Review of minibinder substitutions against an EfeO-type cupredoxin-like protein

The target is a bacterial EfeO-type cupredoxin-like domain-containing protein.

Target sequence: MICIRLPARHMAAILTAFTLTTATCPPLRAADAPMVKIENFAFTPRELTVKPGTTVIFRNDDDIPHLVVANDSSFRSKALDTGDTYEFTFTKAGDFAYFCGLHPHMQGKITVAP

Starting binder sequence: GYRRFLRRQKRRIRRAYDRTIREMEENPDKLPSEEDMEEMASMMNRRMYKKILKEYGGDPELVELLYEELSRFNLREYRRLRRRHRRLLRRLRQ

Here is the predicted structure of the unmutated complex.
Amino acid sequence: MICIRLPARHMAAILTAFTLTTATCPPLRAADAPMVKIENFAFTPRELTVKPGTTVIFRNDDDIPHLVVANDSSFRSKALDTGDTYEFTFTKAGDFAYFCGLHPHMQGKITVAP
Amino acid sequence: GYRRFLRRQKRRIRRAYDRTIREMEENPDKLPSEEDMEEMASMMNRRMYKKILKEYGGDPELVELLYEELSRFNLREYRRLRRRHRRLLRRLRQ
């Protein structure tokens, strides 16, 4: 009379499949992401243009720690030691100026253009 | 020995703080935040612990001794950084 038993069994199978596929997938695009290198108190390239949805990798190649801090507070890394990376995915169009929090004259910009 | 390891790590710690202090002195209109300076000190402690474990992880008592020594040195250098930062902030407000 009431089909409550069938939905619960089918819902459990569906939920199991969805949880396995969504919980374990890292971003697949990290290997193809553009990179900003941090070295000699500079971000290279200083200005980088990407499309919305792009993940940018920041890598510290310097022998001292650096940070990546957005002027508008939309992203901030932890301190990056030599060889450490920080990744951020830019979803909104616009200009995103950033700097190293420890060495604030070190500045860069990401332009997100559709 | 571990004494050479200690000297090498202390030199690296000192160099990182010296470079940051020099940056502040050369650019006093743009100083690091307290949050970012604290994050630097925290990262230095985490890095030292990982390096100690990598080299001496088979000896937990030596690991603790080395970490206490290096974290105390890092704290001394961090306090030096903070004193210079406060001095520069006072000059900027004058």

All structures here are computer models, and every effect on binding is predicted from them rather than measured.

The first candidate is A16K/R47F. In the binder, A16 on helix 1 grazes target I64 and P65, and R47 on helix 2 forms a salt bridge with target D81. The predictions suggest that the pair leaves affinity lower, so the starting design remains the parent sequence. The binder shifts, K16 pairs with target D63, and F47 lies against that same aspartate. The new salt bridge may not make up for the lost one.

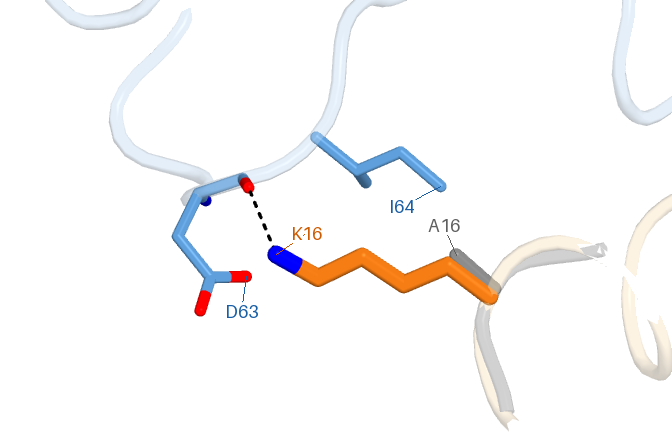
A16K beside target D63 and I64, with the old side chain gray, the new one orange and target residues blue. Throughout, dashed lines are the polar contacts of just the one model drawn; only those that persist from model to model count as bonds in the text.

Next comes E23R/K30R/D36E. Binder E23 on helix 1 hydrogen-bonds to target H105, loop residue K30 rests on target P104, and D36 on helix 2 pairs with target R76 while touching L67 and G101. The variant's predicted engagement with the target fades sharply. No reliable bound arrangement emerges, so the damage cannot be traced to any one substitution.

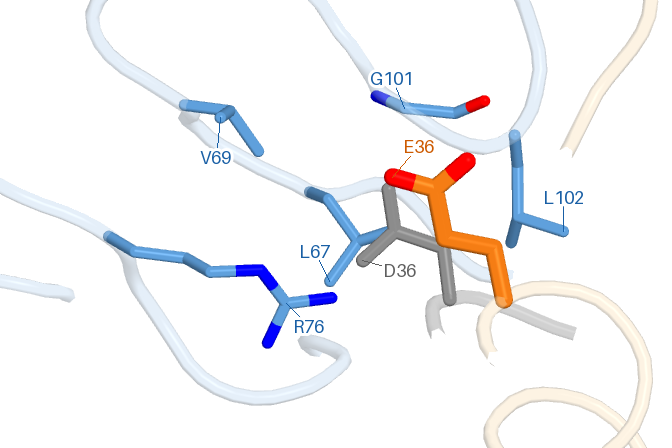
D36E with target L67, R76 and G101.

K30Y/E39V/M40Y alters the loop contact with target P104 and two helix 2 residues. Binder E39 lies along target K78 and hydrogen-bonds to the A79 backbone, while M40 sits against target P65 and L102. Carrying these substitutions, the binder is modelled as impaired relative to the parent sequence. It shifts, and both tyrosines reach additional target residues, but V39 only brushes A79. Valine's side chain cannot hydrogen-bond, which may outweigh the added aromatic contact.

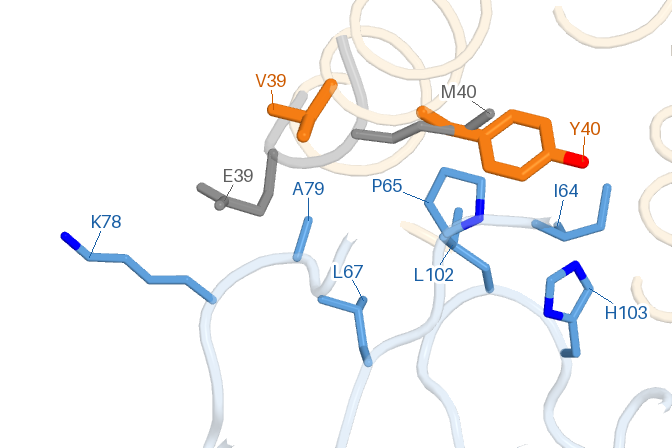
M40Y and E39V with target P65, K78, A79 and L102.

E23Q/D36E/R47I changes the binder's partners for target H105, R76 and D81, respectively. Swapping these in is expected to leave a much weaker binder. In a shifted pose, Q23 bonds to the H105 backbone, E36 keeps R76 but loses G101, and I47 turns to target I64 and P65. Binder K50 takes over D81, but E39 loses its backbone bond, suggesting that helix 2 is less well seated.

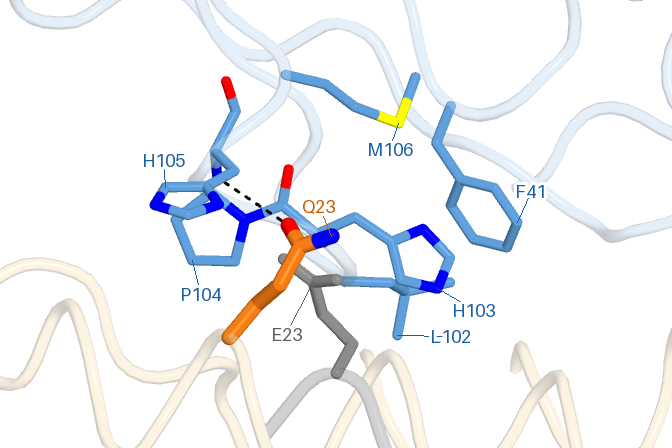
E23Q with target H103, P104 and H105.

E39R/R47L replaces the binder residues that hold the target's A79 backbone and D81. It would seem from the model that this leaves affinity far lower. No dependable pose is found. Plausibly, R39 brings positive charge too near target K78, while leucine offers D81 no counter-charge.

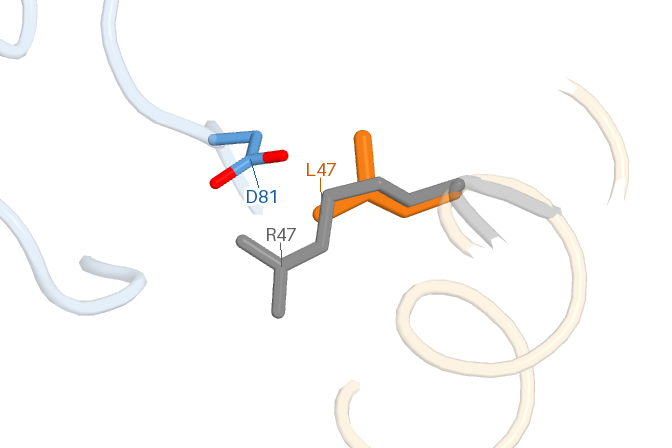
R47L beside target D81, overlaid on the earlier design's pose.

N27Y/K30E concerns the binder loop, where N27 touches target H105 and K30 touches target P104. Predicted engagement intensifies, and this candidate becomes the parent sequence. Y27 lies against H105, E30 hydrogen-bonds to its backbone, and binder A16 settles onto target P65. A broad ring and a hydrogen-bond acceptor probably suit this histidine, though their contributions cannot be separated.

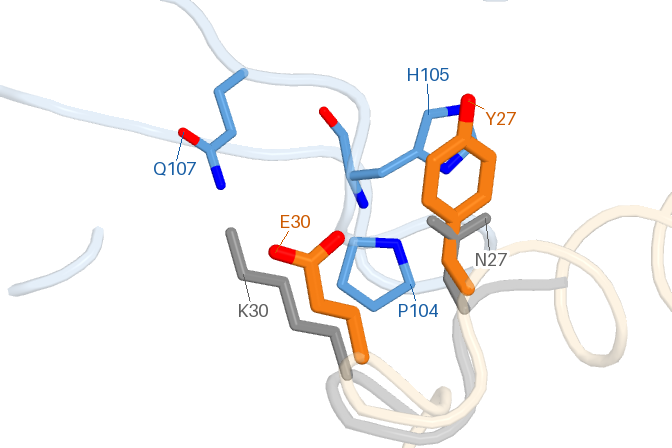
K30E and N27Y with target P104, H105 and Q107.

In R19H/T20V/M43A, binder R19 starts against target F41 and I64, T20 hydrogen-bonds to target H103, and M43 spans target P65, A79 and D81. So substituted, the binder is predicted to bind less well than the parent sequence. H19 preserves the contacts with F41 and I64, V20 touches H103 without the hydrogen bond, and A43 hardly reaches the target. Losing methionine's broad nonpolar contact is a likely cost.

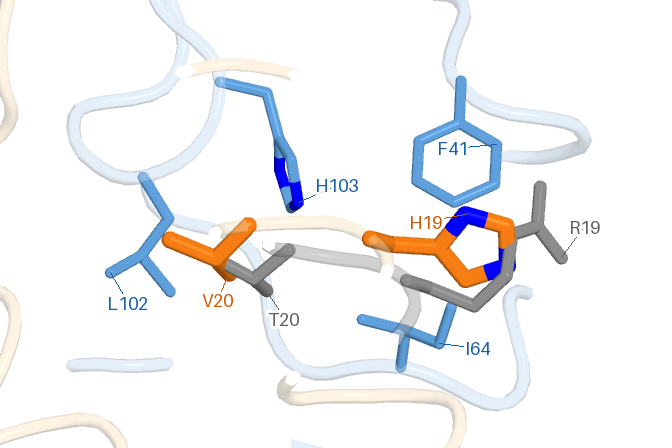
R19H and T20V with target F41, I64 and H103.

Y27N/D36N removes the binder's ring from target H105 and neutralizes its partner for target R76. Swapping in the pair gives a far weaker binder in the prediction. N27 hydrogen-bonds to H105, and N36 to both R76 and the target's G101 backbone. The lost ring or salt bridge could matter, but these reasonable-looking contacts do not explain so large a drop.

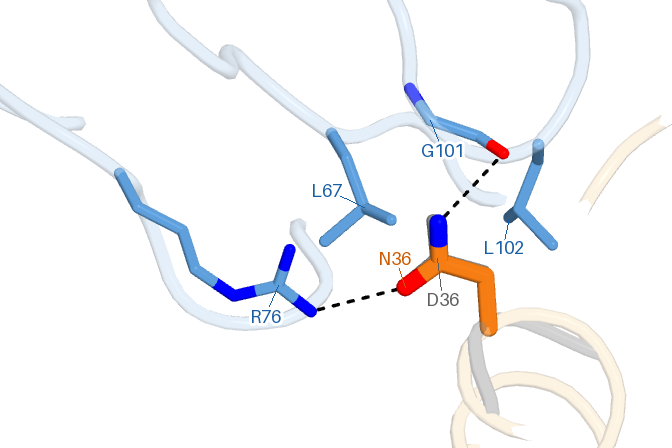
D36N with target L67, R76 and G101.

R12H/P32D involves binder R12 on helix 1, which skims target D81 and T82, and loop residue P32, which rests on target L102. Computed affinity appears to end up much lower, and the model cannot place the binder with confidence. Replacing a rigid, nonpolar proline with aspartate may loosen the loop and put charge against a leucine, although R12H could also contribute.

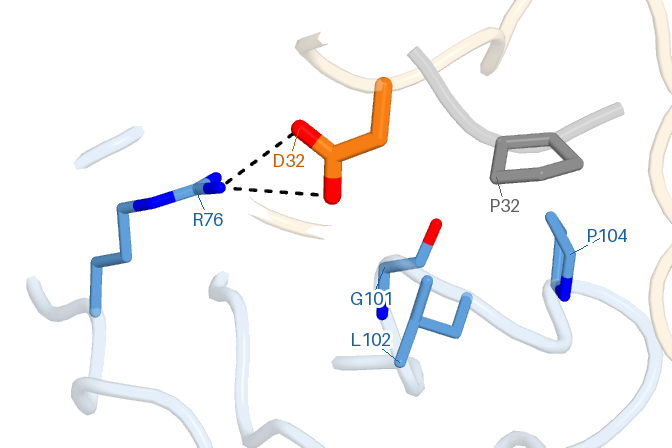
P32D with target G101, L102 and P104.

E23N/M40T shortens two side chains. Binder E23 now touches target F41, H103 and H105, and M40 meets target P65 and L102. The variant's predicted engagement likely remains about steady, and the parent sequence is retained. Both replacements keep those contacts, including the hydrogen bond to H105, which suggests that position 23 needs no negative charge.

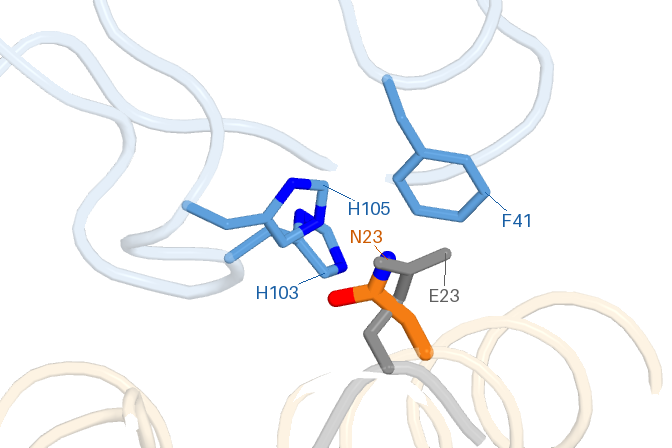
E23N with target F41, H103 and H105.

E23S/M40L/K50R revisits the same contacts and adds binder K50 on helix 2, which has no persistent partner. Carrying all three, the binder is improved in predicted binding and becomes the parent sequence. S23 keeps the hydrogen bond to target H105 with less bulk, L40 covers target P65 and L102, and R50 just reaches target D81. A compact polar group and a snug hydrophobe may fit better, but the contacts single out no cause.

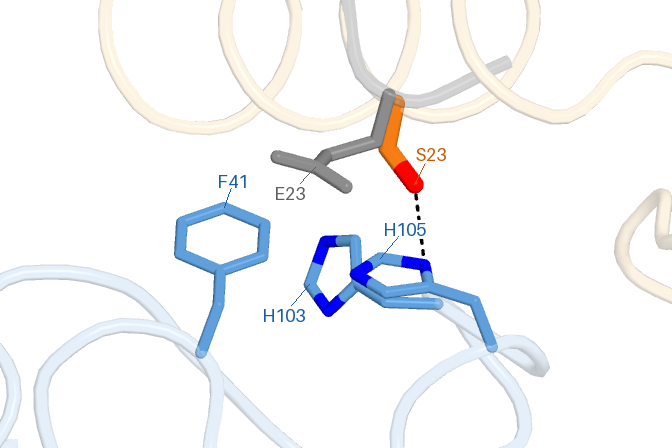
E23S with target F41, H103 and H105.

R15N/R19Y/T20W reworks helix 1, where binder R15 forms a salt bridge with target D63, R19 meets target F41 and I64, and T20 bonds to target H103. These substitutions are expected to make a much weaker binder. N15 loses contact, Y19 turns to H103, and W20 spreads across target I64, P65, L102 and H103. Binder S23 loses its hydrogen bond and L40 leaves P65, so tryptophan may be crowding its neighbors.

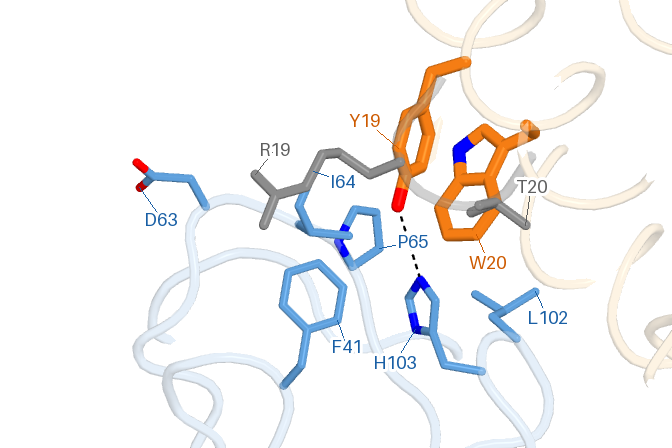
T20W and R19Y with target I64, P65, L102 and H103.

R19I/D36R replaces the binder's contact with target F41 and I64 and its acidic partner for target R76. It would seem that predicted affinity is left far lower. No credible pose results. Repulsion between binder R36 and target R76 is a natural suspect, though R19I is not tested alone.

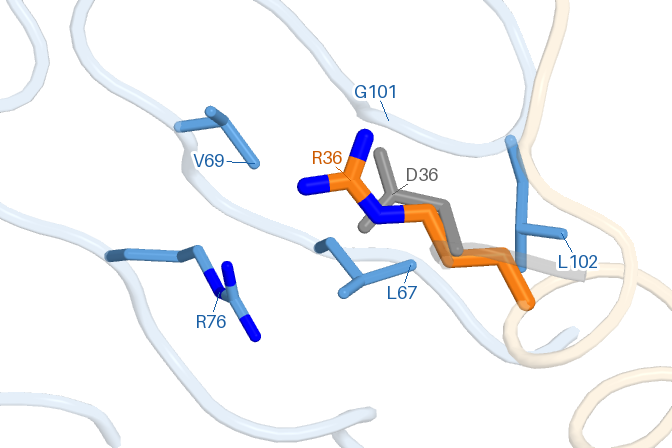
D36R with target L67, R76 and G101.

R15E/D36E alters the binder's salt bridges to target D63 and R76. Engagement fades in the prediction. The pose moves, E15 leaves D63, presumably repelled, and binder R12 takes its place. E36 again keeps R76 but loses target G101, hinting that glutamate is too long for this site.

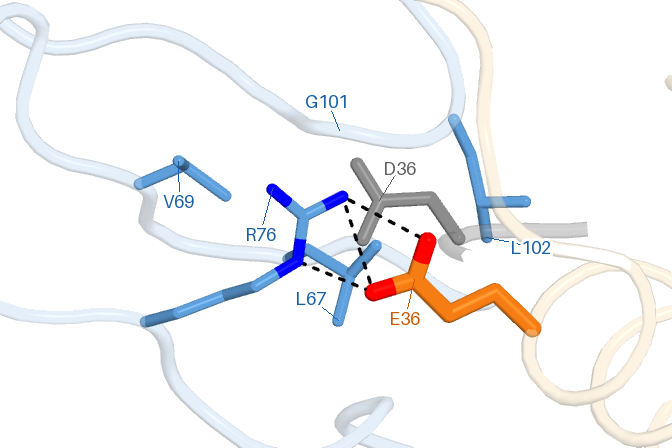
D36E with target L67, R76 and G101.

R19H/T20V/D36N combines substitutions seen earlier, at the binder's contacts with target F41 and I64, H103, and R76, respectively. With them, the binder is modelled as improved over the parent sequence, which it replaces. H19 keeps F41 and I64, V20 lightly touches target L102 and H103, and N36 hydrogen-bonds to R76 and the G101 backbone. Asparagine keeps aspartate's length and adds a hydrogen-bond donor, which may help. The earlier losses with these substitutions may therefore reflect M43A and Y27N, although the parent sequence has also changed since.

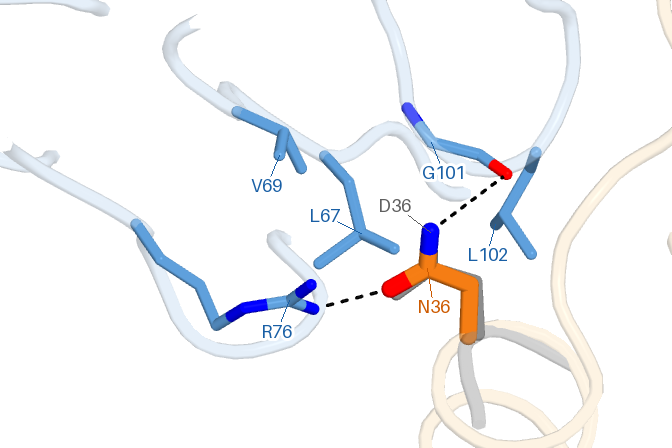
D36N with target L67, R76 and G101.

R14K/S71A changes binder residues on helices 1 and 3 that have no lasting target contact. Swapping them in is predicted to leave about as good a binder, and they are not carried forward. Neither new residue engages the target, which probably explains the indifference.

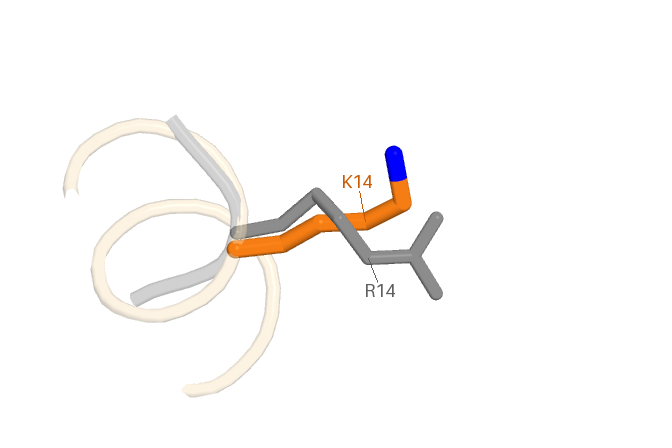
R14K, with no target residue near enough to draw.

The best design carries R19H/T20V/E23S/N27Y/K30E/D36N/M40L/K50R. Its interface is confidently modelled, and its predicted binding is far better than that of the starting design.

Final binder sequence: GYRRFLRRQKRRIRRAYDHVIRSMEEYPDELPSEENMEELASMMNRRMYRKILKEYGGDPELVELLYEELSRFNLREYRRLRRRHRRLLRRLRQ

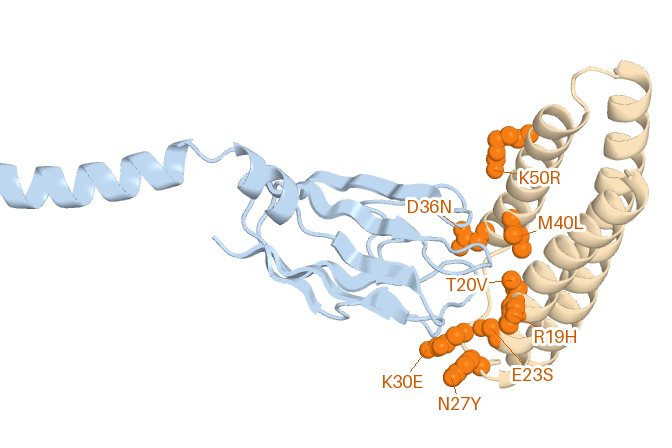
The final complex, with the target pale blue, the binder pale orange and side chains that differ from the start as orange spheres.

The predictions favor a nonpolar center on this target, with binder A16, L40, M43 and M44 gathered around target P65, L40 also on L102, and H19 against F41 and I64. At target H105 they favor a small hydrogen-bonding residue at binder position 23 and tyrosine at 27, with P32 kept in the loop. E30 arrives with that tyrosine but has no steady contact in the final model. Binder position 36 suits a short polar side chain, preferably asparagine, that reaches target R76 and G101, while E35 pairs with R76 and E39 holds the A79 backbone. The target's acidic edge calls for arginines, with binder R15 on D63 and R12, R47 and R50 on D81.

The predictions disfavor candidates with glutamate or arginine at binder position 36, large aromatics at 20 or 40, or nonpolar residues at 47, as well as those that give up R15, Y27, P32, E39 or M43. Every candidate combines several substitutions, so these preferences are inferences from combinations.